A binder to this site on an Acinetobacter peptidase M41 domain protein had to satisfy two kinds of chemistry at once. Exposed strand edges offered backbone hydrogen bonds, while the surrounding helices mixed hydrocarbon patches with charged and polar side chains.

Target sequence: MLNEDEQLLWHIAVHEAGHLLACAVFGKNLASDQSFIIEMNKNGLDINGIQTSGHVSLDLSQYEKQENFKEWLMINYLMGYRADLLINGTANETLFENDQKCWNKCAAENKMNSLEQNLTLFKQHTKISDDFIKLNQFFIKKMANLLIKKQTLVYKDVESLLNQIKFTSEFPLFTLS

Starting minibinder, 63 residues: LNYDDLTPDQQFFVRRFEKFLNGEDDDDDVLPSLEIDEKTGKRIGRFSSSHPKNGQKLIPAPE

Predicted structure:
Amino acid sequence: MLNEDEQLLWHIAVHEAGHLLACAVFGKNLASDQSFIIEMNKNGLDINGIQTSGHVSLDLSQYEKQENFKEWLMINYLMGYRADLLINGTANETLFENDQKCWNKCAAENKMNSLEQNLTLFKQHTKISDDFIKLNQFFIKKMANLLIKKQTLVYKDVESLLNQIKFTSEFPLFTLS
Amino acid sequence: LNYDDLTPDQQFFVRRFEKFLNGEDDDDDVLPSLEIDEKTGKRIGRFSSSHPKNGQKLIPAPE
């Protein structure tokens, strides 16, 4: 039985584990990425004057010009939220707030027909995210436990579990060096 | 668009997206997910969760 503080820790950790799962597409390139880190703090982290509860950060320089980058980016904006929803049975509204703003800006194309078209895009992206999350629920749960325990994770902490991830056919992939 | 046909998570998304289309509350305090690290010149991605200030609101999963 979890109290409110423990429930919040789980929502944050599962949310960040969702973003980490999306980063599995980068494979062993993460081993040499000095920027790669996962952090959480239920009392808040100040990033550029904005209070956050956690983040996954990495060097995207070698991927940003690849064909699948924009699709991966938009799906990853949903991965924290969808992981939270699917694993915990409810999603914390606030944890998703910044990610949805980022998704919305990327999705904005044509305002006259955009609501239905953007809902269709959202459904397409959530099908991709949810299939990937459902296939890898063990990864999400184990990472969330580890993140709550350690608060900060680097590649060595997550390497073994990242090697166990199975990819769904529709999840965007990259060319790795 | 018929809201009654949407799951609760889709309704939540649609309400927030409508606010975005109407120019409401979407440009303030956005933490960019992509930034240039000034020291290294690298494109850093940062995928963060916003911190709850007061009470938690929860979105139920679809069945």

All structures here were computed, and the effect of each mutation was inferred from a model's assessment of the interface, with nothing measured. Each variant was made from the best design so far and compared with it, and its mutations were kept only if it scored higher.

## Variant 1: a group including lysine at 31

Together, Q10M, L21Y, L31K and G45S scored below the starting design. Binder Met10 settled against target Phe122 and Lys123, Tyr21 hydrogen-bonded to the backbone of target Met112, and Ser45 reached target Leu60. Binder Lys31, however, lost target Ile47 and brought a charge beside target Ile50. That may have been costly, but no single mutation could be blamed.

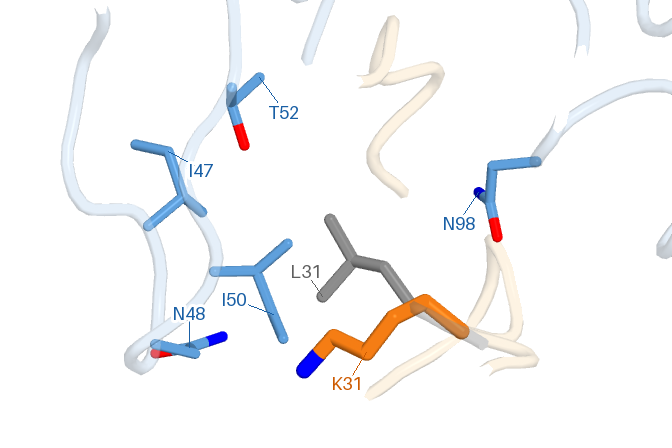
L31K near target Ile47, Ile50 and Asn98, with the old side chain gray, the new one orange and target residues blue, as in all close-ups. Here and below, any dashes link polar atoms that lie close in one sampled model; the text follows the consensus of the predictions, so the two can differ.

## Variant 2: helix and loop charges

The combination of D9E, V14L, R16E and D29S was less likely to bind, by the model. In the binder's helix, Glu9 kept the salt bridge to target Arg82 but left target Leu85, and Leu14 lost target Leu115. Binder Arg16 had lain against target Glu97, whereas Glu16 sat near the like charge of target Glu93. Repulsion and poorer packing plausibly outweighed a new hydrogen bond from binder Ser29 to target Lys101.

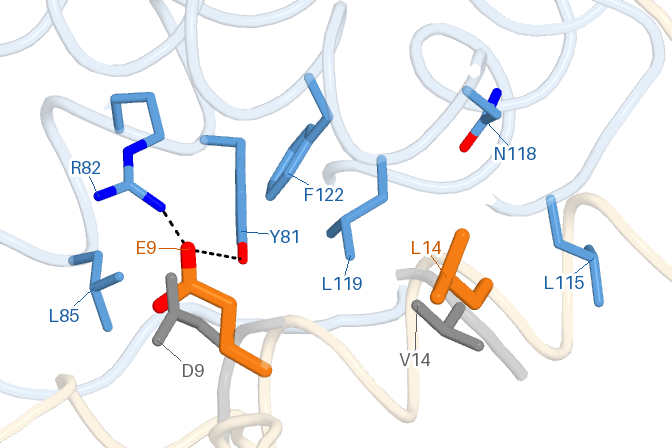
D9E and V14L with target Tyr81, Arg82, Leu85, Leu115 and Leu119.

## Variant 3: serine to phenylalanine

S49F was predicted to destabilize the complex. Binder Ser49, in the second strand, had hydrogen-bonded to target Glu16 and the backbone of Gly54. Phenylalanine pressed against more of the target, including Ile12, but gave up those bonds. This polar recess apparently suited a small hydroxyl better than a large ring.

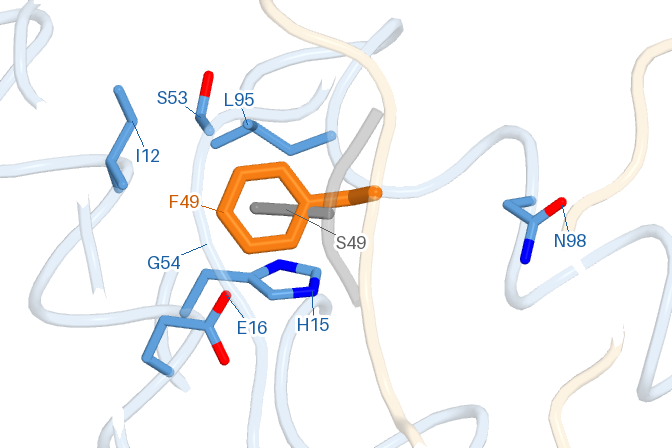
S49F among target Ile12, His15, Glu16, Ser53, Gly54 and Leu95.

## Variant 4: serine to methionine

S50M left the prediction essentially unchanged. Binder Ser50 had hydrogen-bonded to the backbones of target Leu95 and Asn98. Methionine traded these bonds for packing against target Ile50, Glu97 and Asn98, seemingly an even exchange.

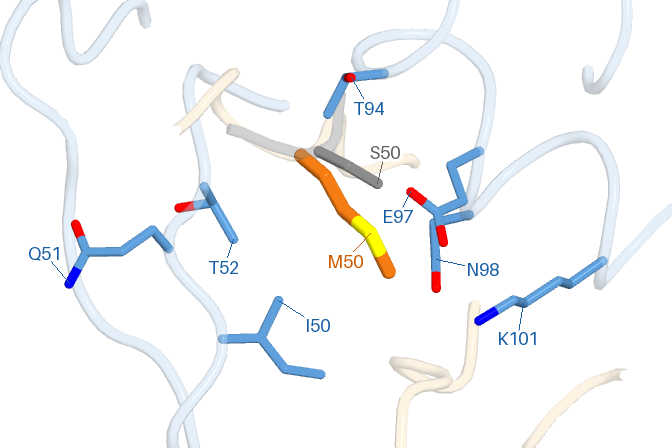
S50M beside target Ile50, Thr94, Glu97 and Asn98.

## Variant 5: a group including phenylalanine at 31

The calculation disfavored L6F, F20H, L31F and L58I as a set. Binder Phe6 merely preserved the contact with target Leu119. The more polar His20 lost target Lys105 and Ala108, and Phe31 lost target Ile47. In the binder's third strand, Leu58 had rested on target His11, Thr90 and Asn92, but the β-branched isoleucine found no steady partner. Any of these losses could have contributed.

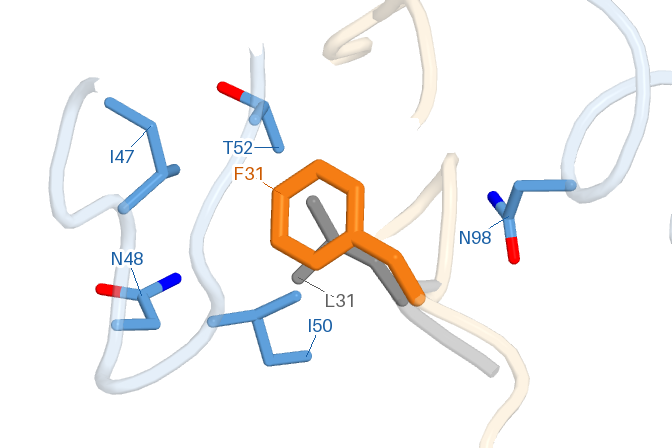
L31F near target Ile47, Ile50 and Asn98.

## Variant 6: leucine to valine

With L31V, the design scored level with the start. The shorter binder side chain lost target Ile47 but still touched Ile50, and its backbone remained bonded to target Asn98. Losing Ile47 was therefore unlikely, by itself, to explain the earlier setbacks.

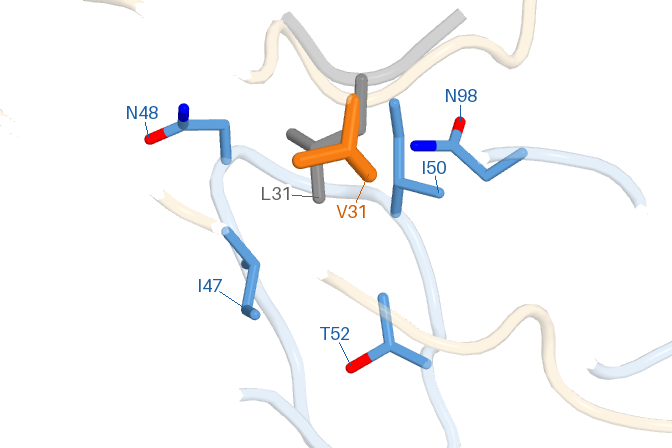
L31V near target Ile47, Ile50 and Asn98.

## Variant 7: serine to proline

S50P was neither favored nor disfavored. Proline has neither a backbone NH nor a hydroxyl, and the binder's hydrogen bonds from this position to target Leu95 and Asn98 disappeared. The ring packed against both residues instead, which perhaps compensated.

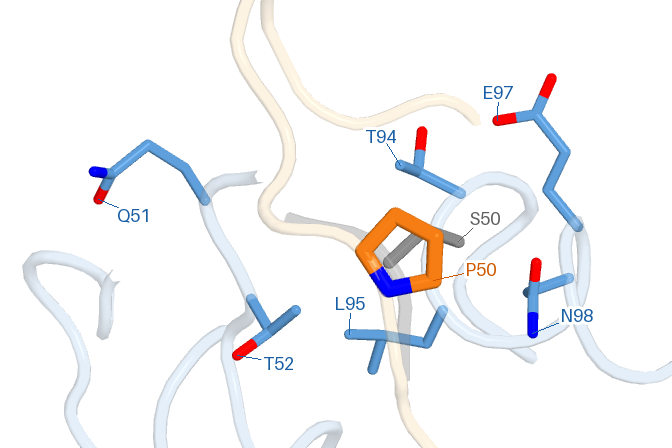
S50P beside target Thr94, Leu95 and Asn98.

## Variant 8: a group including tryptophan at 34

A variant carrying L1I, D27S, L31I and L34W scored below the starting design. Binder Ile1 added target Leu119, Ser27 lost a marginal contact with target Lys105, and Ile31 exchanged packing on target Ile47 for Asn98. Binder Trp34 kept target Phe69 and Leu73 and extended to Glu64. These contacts offered no clear explanation, although binder Ser49 also lost its backbone bond to target Glu16.

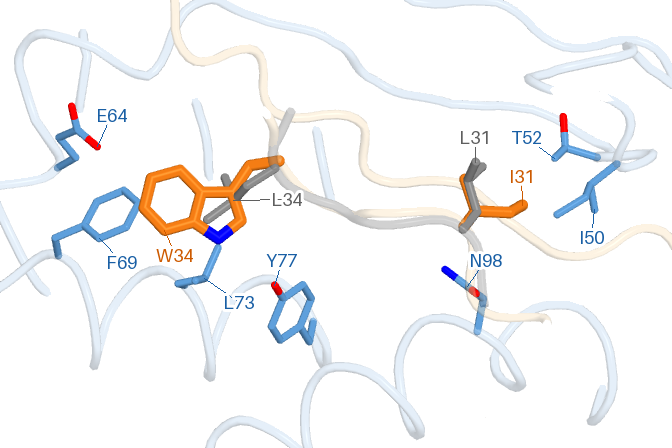
L31I and L34W with target Ile50, Glu64, Phe69, Leu73 and Asn98.

## Variant 9: aspartate to glutamate

D29E made no appreciable difference to the prediction. With either acid, this binder loop position only grazed target Ile50 and Asn98, so the extra methylene had little to act on.

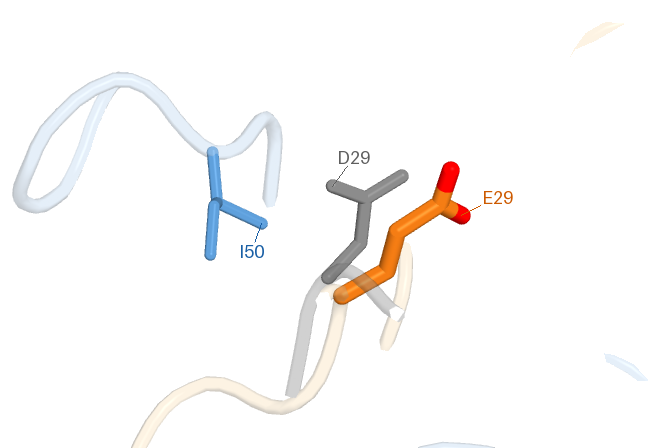
D29E near target Ile50.

## Variant 10: a group with two prolines

S33F, G45A, H51P and A61P were together predicted to destabilize the complex. Binder Phe33 gained target Leu73 and Cys102, and Ala45 gained target Leu60. Binder Pro51, though, lacked the histidine's hydrogen bonds to the backbones of target Lys42 and Gly44. Binder Ala61 had paired with the backbone of target Gly89 and touched Leu85, while Pro61 held neither. The prolines were plausible culprits, but neither was tested alone.

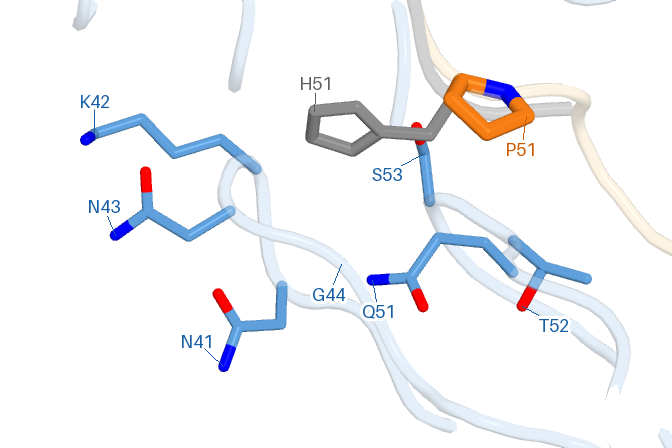
H51P with target Lys42, Asn43, Gly44, Gln51, Thr52 and Ser53.

## Variant 11: lysine to glutamate

After K42E, the design was about as likely to bind as before, by the model. Binder Lys42 had formed a salt bridge with target Asp59, and the mutation put two acids side by side. The contacts did not explain this tolerance, though exposure to water can weaken such charge interactions.

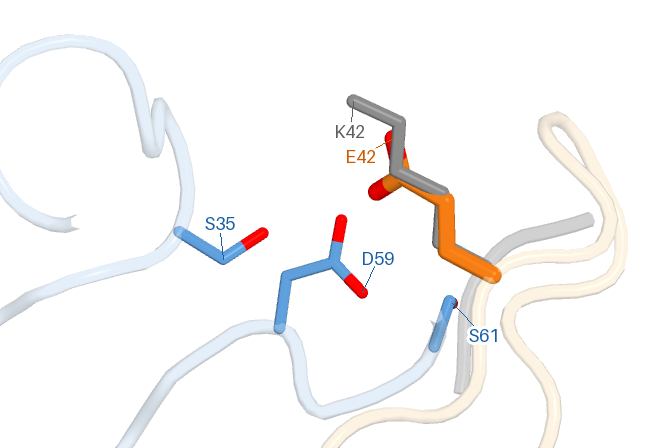
K42E beside target Ser35, Asp59 and Ser61.

## Variant 12: phenylalanine to valine

F12V scored above the starting design and became the best design so far. In the binder's helix, valine kept target Glu93 but relinquished Phe96. Meanwhile, binder Asp9 gained packing on target Tyr81, and binder Phe13 reached target Asn118 and Leu119. Removing the ring may have let the helix seat more closely.

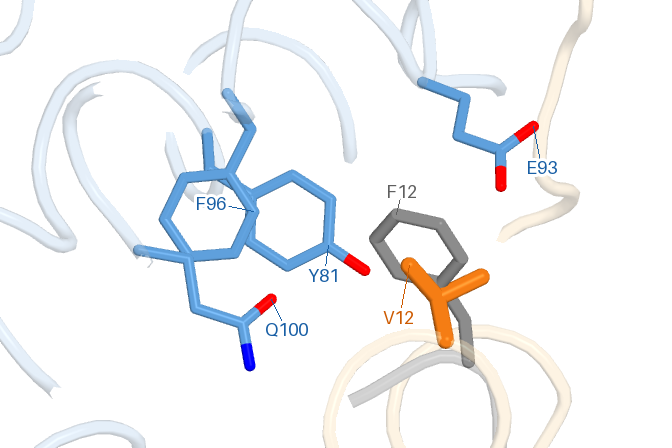
F12V with target Tyr81, Glu93, Phe96 and Gln100.

## Variant 13: three aromatics and an acid

L6Y, E35F, I44F and S48D, added to the Val12 design, were strongly disfavored by the calculation. Binder Tyr6 packed against target Leu119, but Phe35 lost the glutamate's hydrogen bond to target Asn48, and Phe44 shifted from target Asp59 to Ser35. Binder Asp48 lost target His55 and placed an acid near target Glu16. Repulsion there was a possible cause, which this grouped test could not establish.

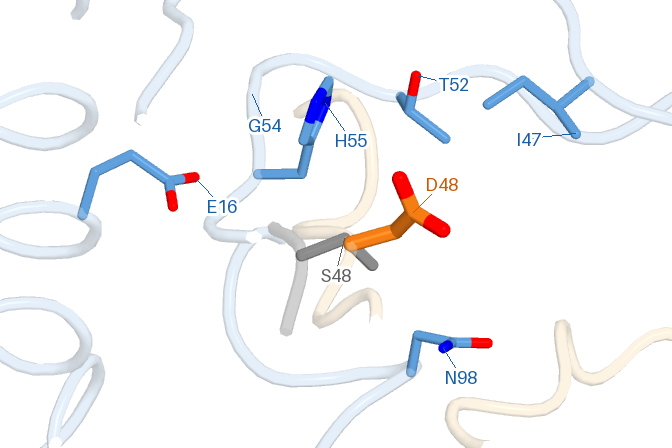
S48D among target Glu16, Thr52, Gly54 and His55.

## Variant 14: isoleucine to methionine

I44M scored about the same as the best design so far. The flexible methionine in the binder's second strand kept target Asp59 and added Leu58, to no evident benefit.

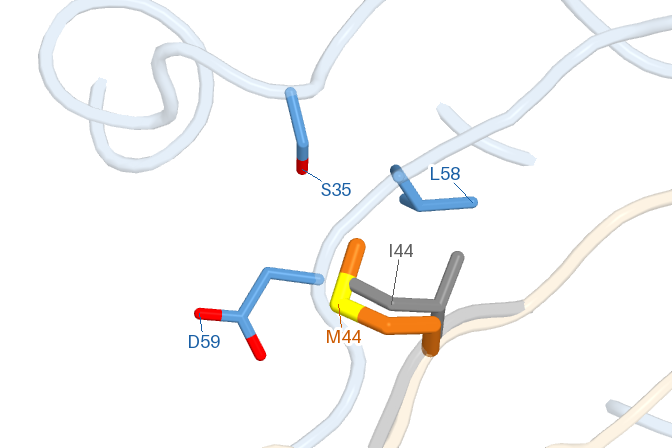
I44M beside target Ser35, Leu58 and Asp59.

## Variant 15: glutamine to glutamate

The calculation was indifferent to Q10E. Like the glutamine, binder Glu10 only skirted target Phe122 and Lys123, and its new charge formed no salt bridge with the lysine.

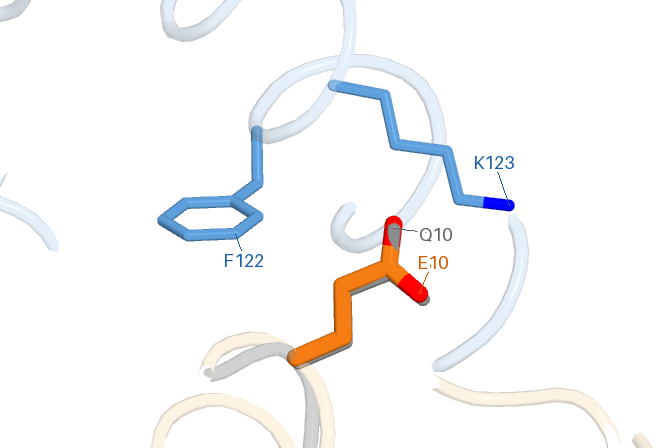
Q10E near target Phe122 and Lys123.

## Variant 16: isoleucine to valine

I59V was predicted to stabilize the complex and was carried forward with F12V. In the binder's third strand, valine retained the backbone pairing with target Ala91 and the contact with Glu93, but no longer touched Tyr81. A smaller β-branched residue might have eased crowding, though the contacts alone did not account for the gain.

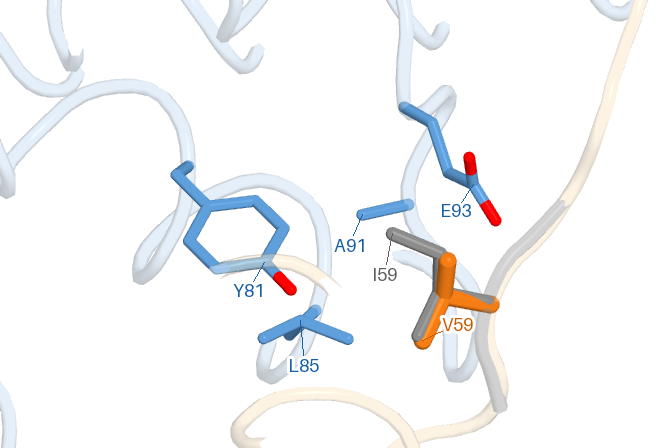
I59V with target Tyr81, Leu85, Ala91 and Glu93.

## Variant 17: a group including lysine at 51

Adding F17A, R43M, S50P and H51K made the design more likely to bind, by the model, and all were kept. Binder Ala17 gave up most of the phenylalanine's packing on target Trp103, Asn104, Leu115 and Asn118. Binder Met43 lost the salt bridge to target Glu64 but preserved backbone bonds to Leu60 and Ser61.

Binder Pro50 nestled against target Thr94, Leu95 and Asn98. Binder Lys51 replaced the histidine's hydrogen bonds with new ones to the backbones of target Asn43 and Gln51. This rearrangement may have helped, but S50P alone had been neutral in the starting design, and no mutation could be credited individually.

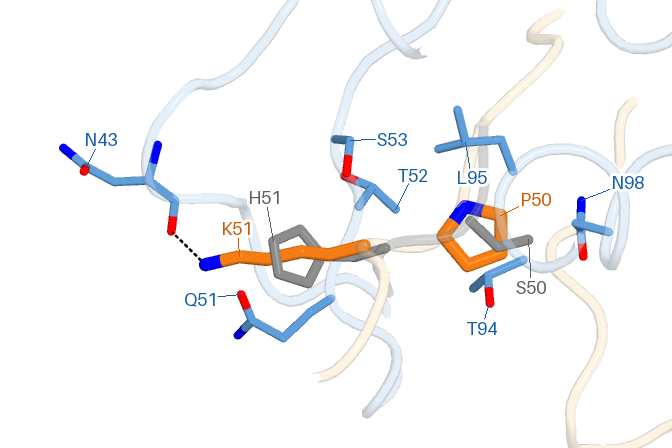
H51K and S50P with target Asn43, Gln51, Thr52, Thr94, Leu95 and Asn98.

## What the predictions favored

The best design overall carried F12V, F17A, R43M, S50P, H51K and I59V. It scored far above the start, with a confidently predicted interface.

Final sequence: LNYDDLTPDQQVFVRRAEKFLNGEDDDDDVLPSLEIDEKTGKMIGRFSSPKPKNGQKLVPAPE

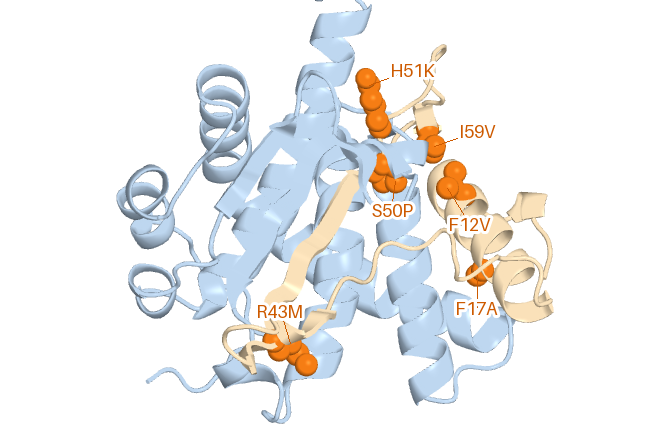
The final complex, with the target pale blue, the binder pale orange and the mutated side chains as orange spheres.

The predictions favored a binder anchored by backbone pairing. Its second strand ran along target Ser53 to Leu60, while binder Lys57, Val59 and Ala61 paired with target Glu93, Ala91 and Gly89. Binder Phe47 filled a pocket lined by target His19, Leu58, Leu60, Trp72, Leu73 and Tyr77, and binder Phe13 lay against target Trp103, Leu119 and Phe122, although neither phenylalanine was varied. The best design also kept binder Asp9 against target Arg82, and hydrophobic side chains at binder positions 14, 20, 34 and 58.

The clearest computed preferences were for small side chains on the binder: serine at 49, facing target Glu16, and valine at 12 and 59. Binder positions 10, 29, 31, 42, 44 and 50 tolerated the single mutations tried. The predictions argued against a bulky ring at 49 and, less certainly because they were tested in groups, against acids at 16 or 48 and prolines at 51 or 61.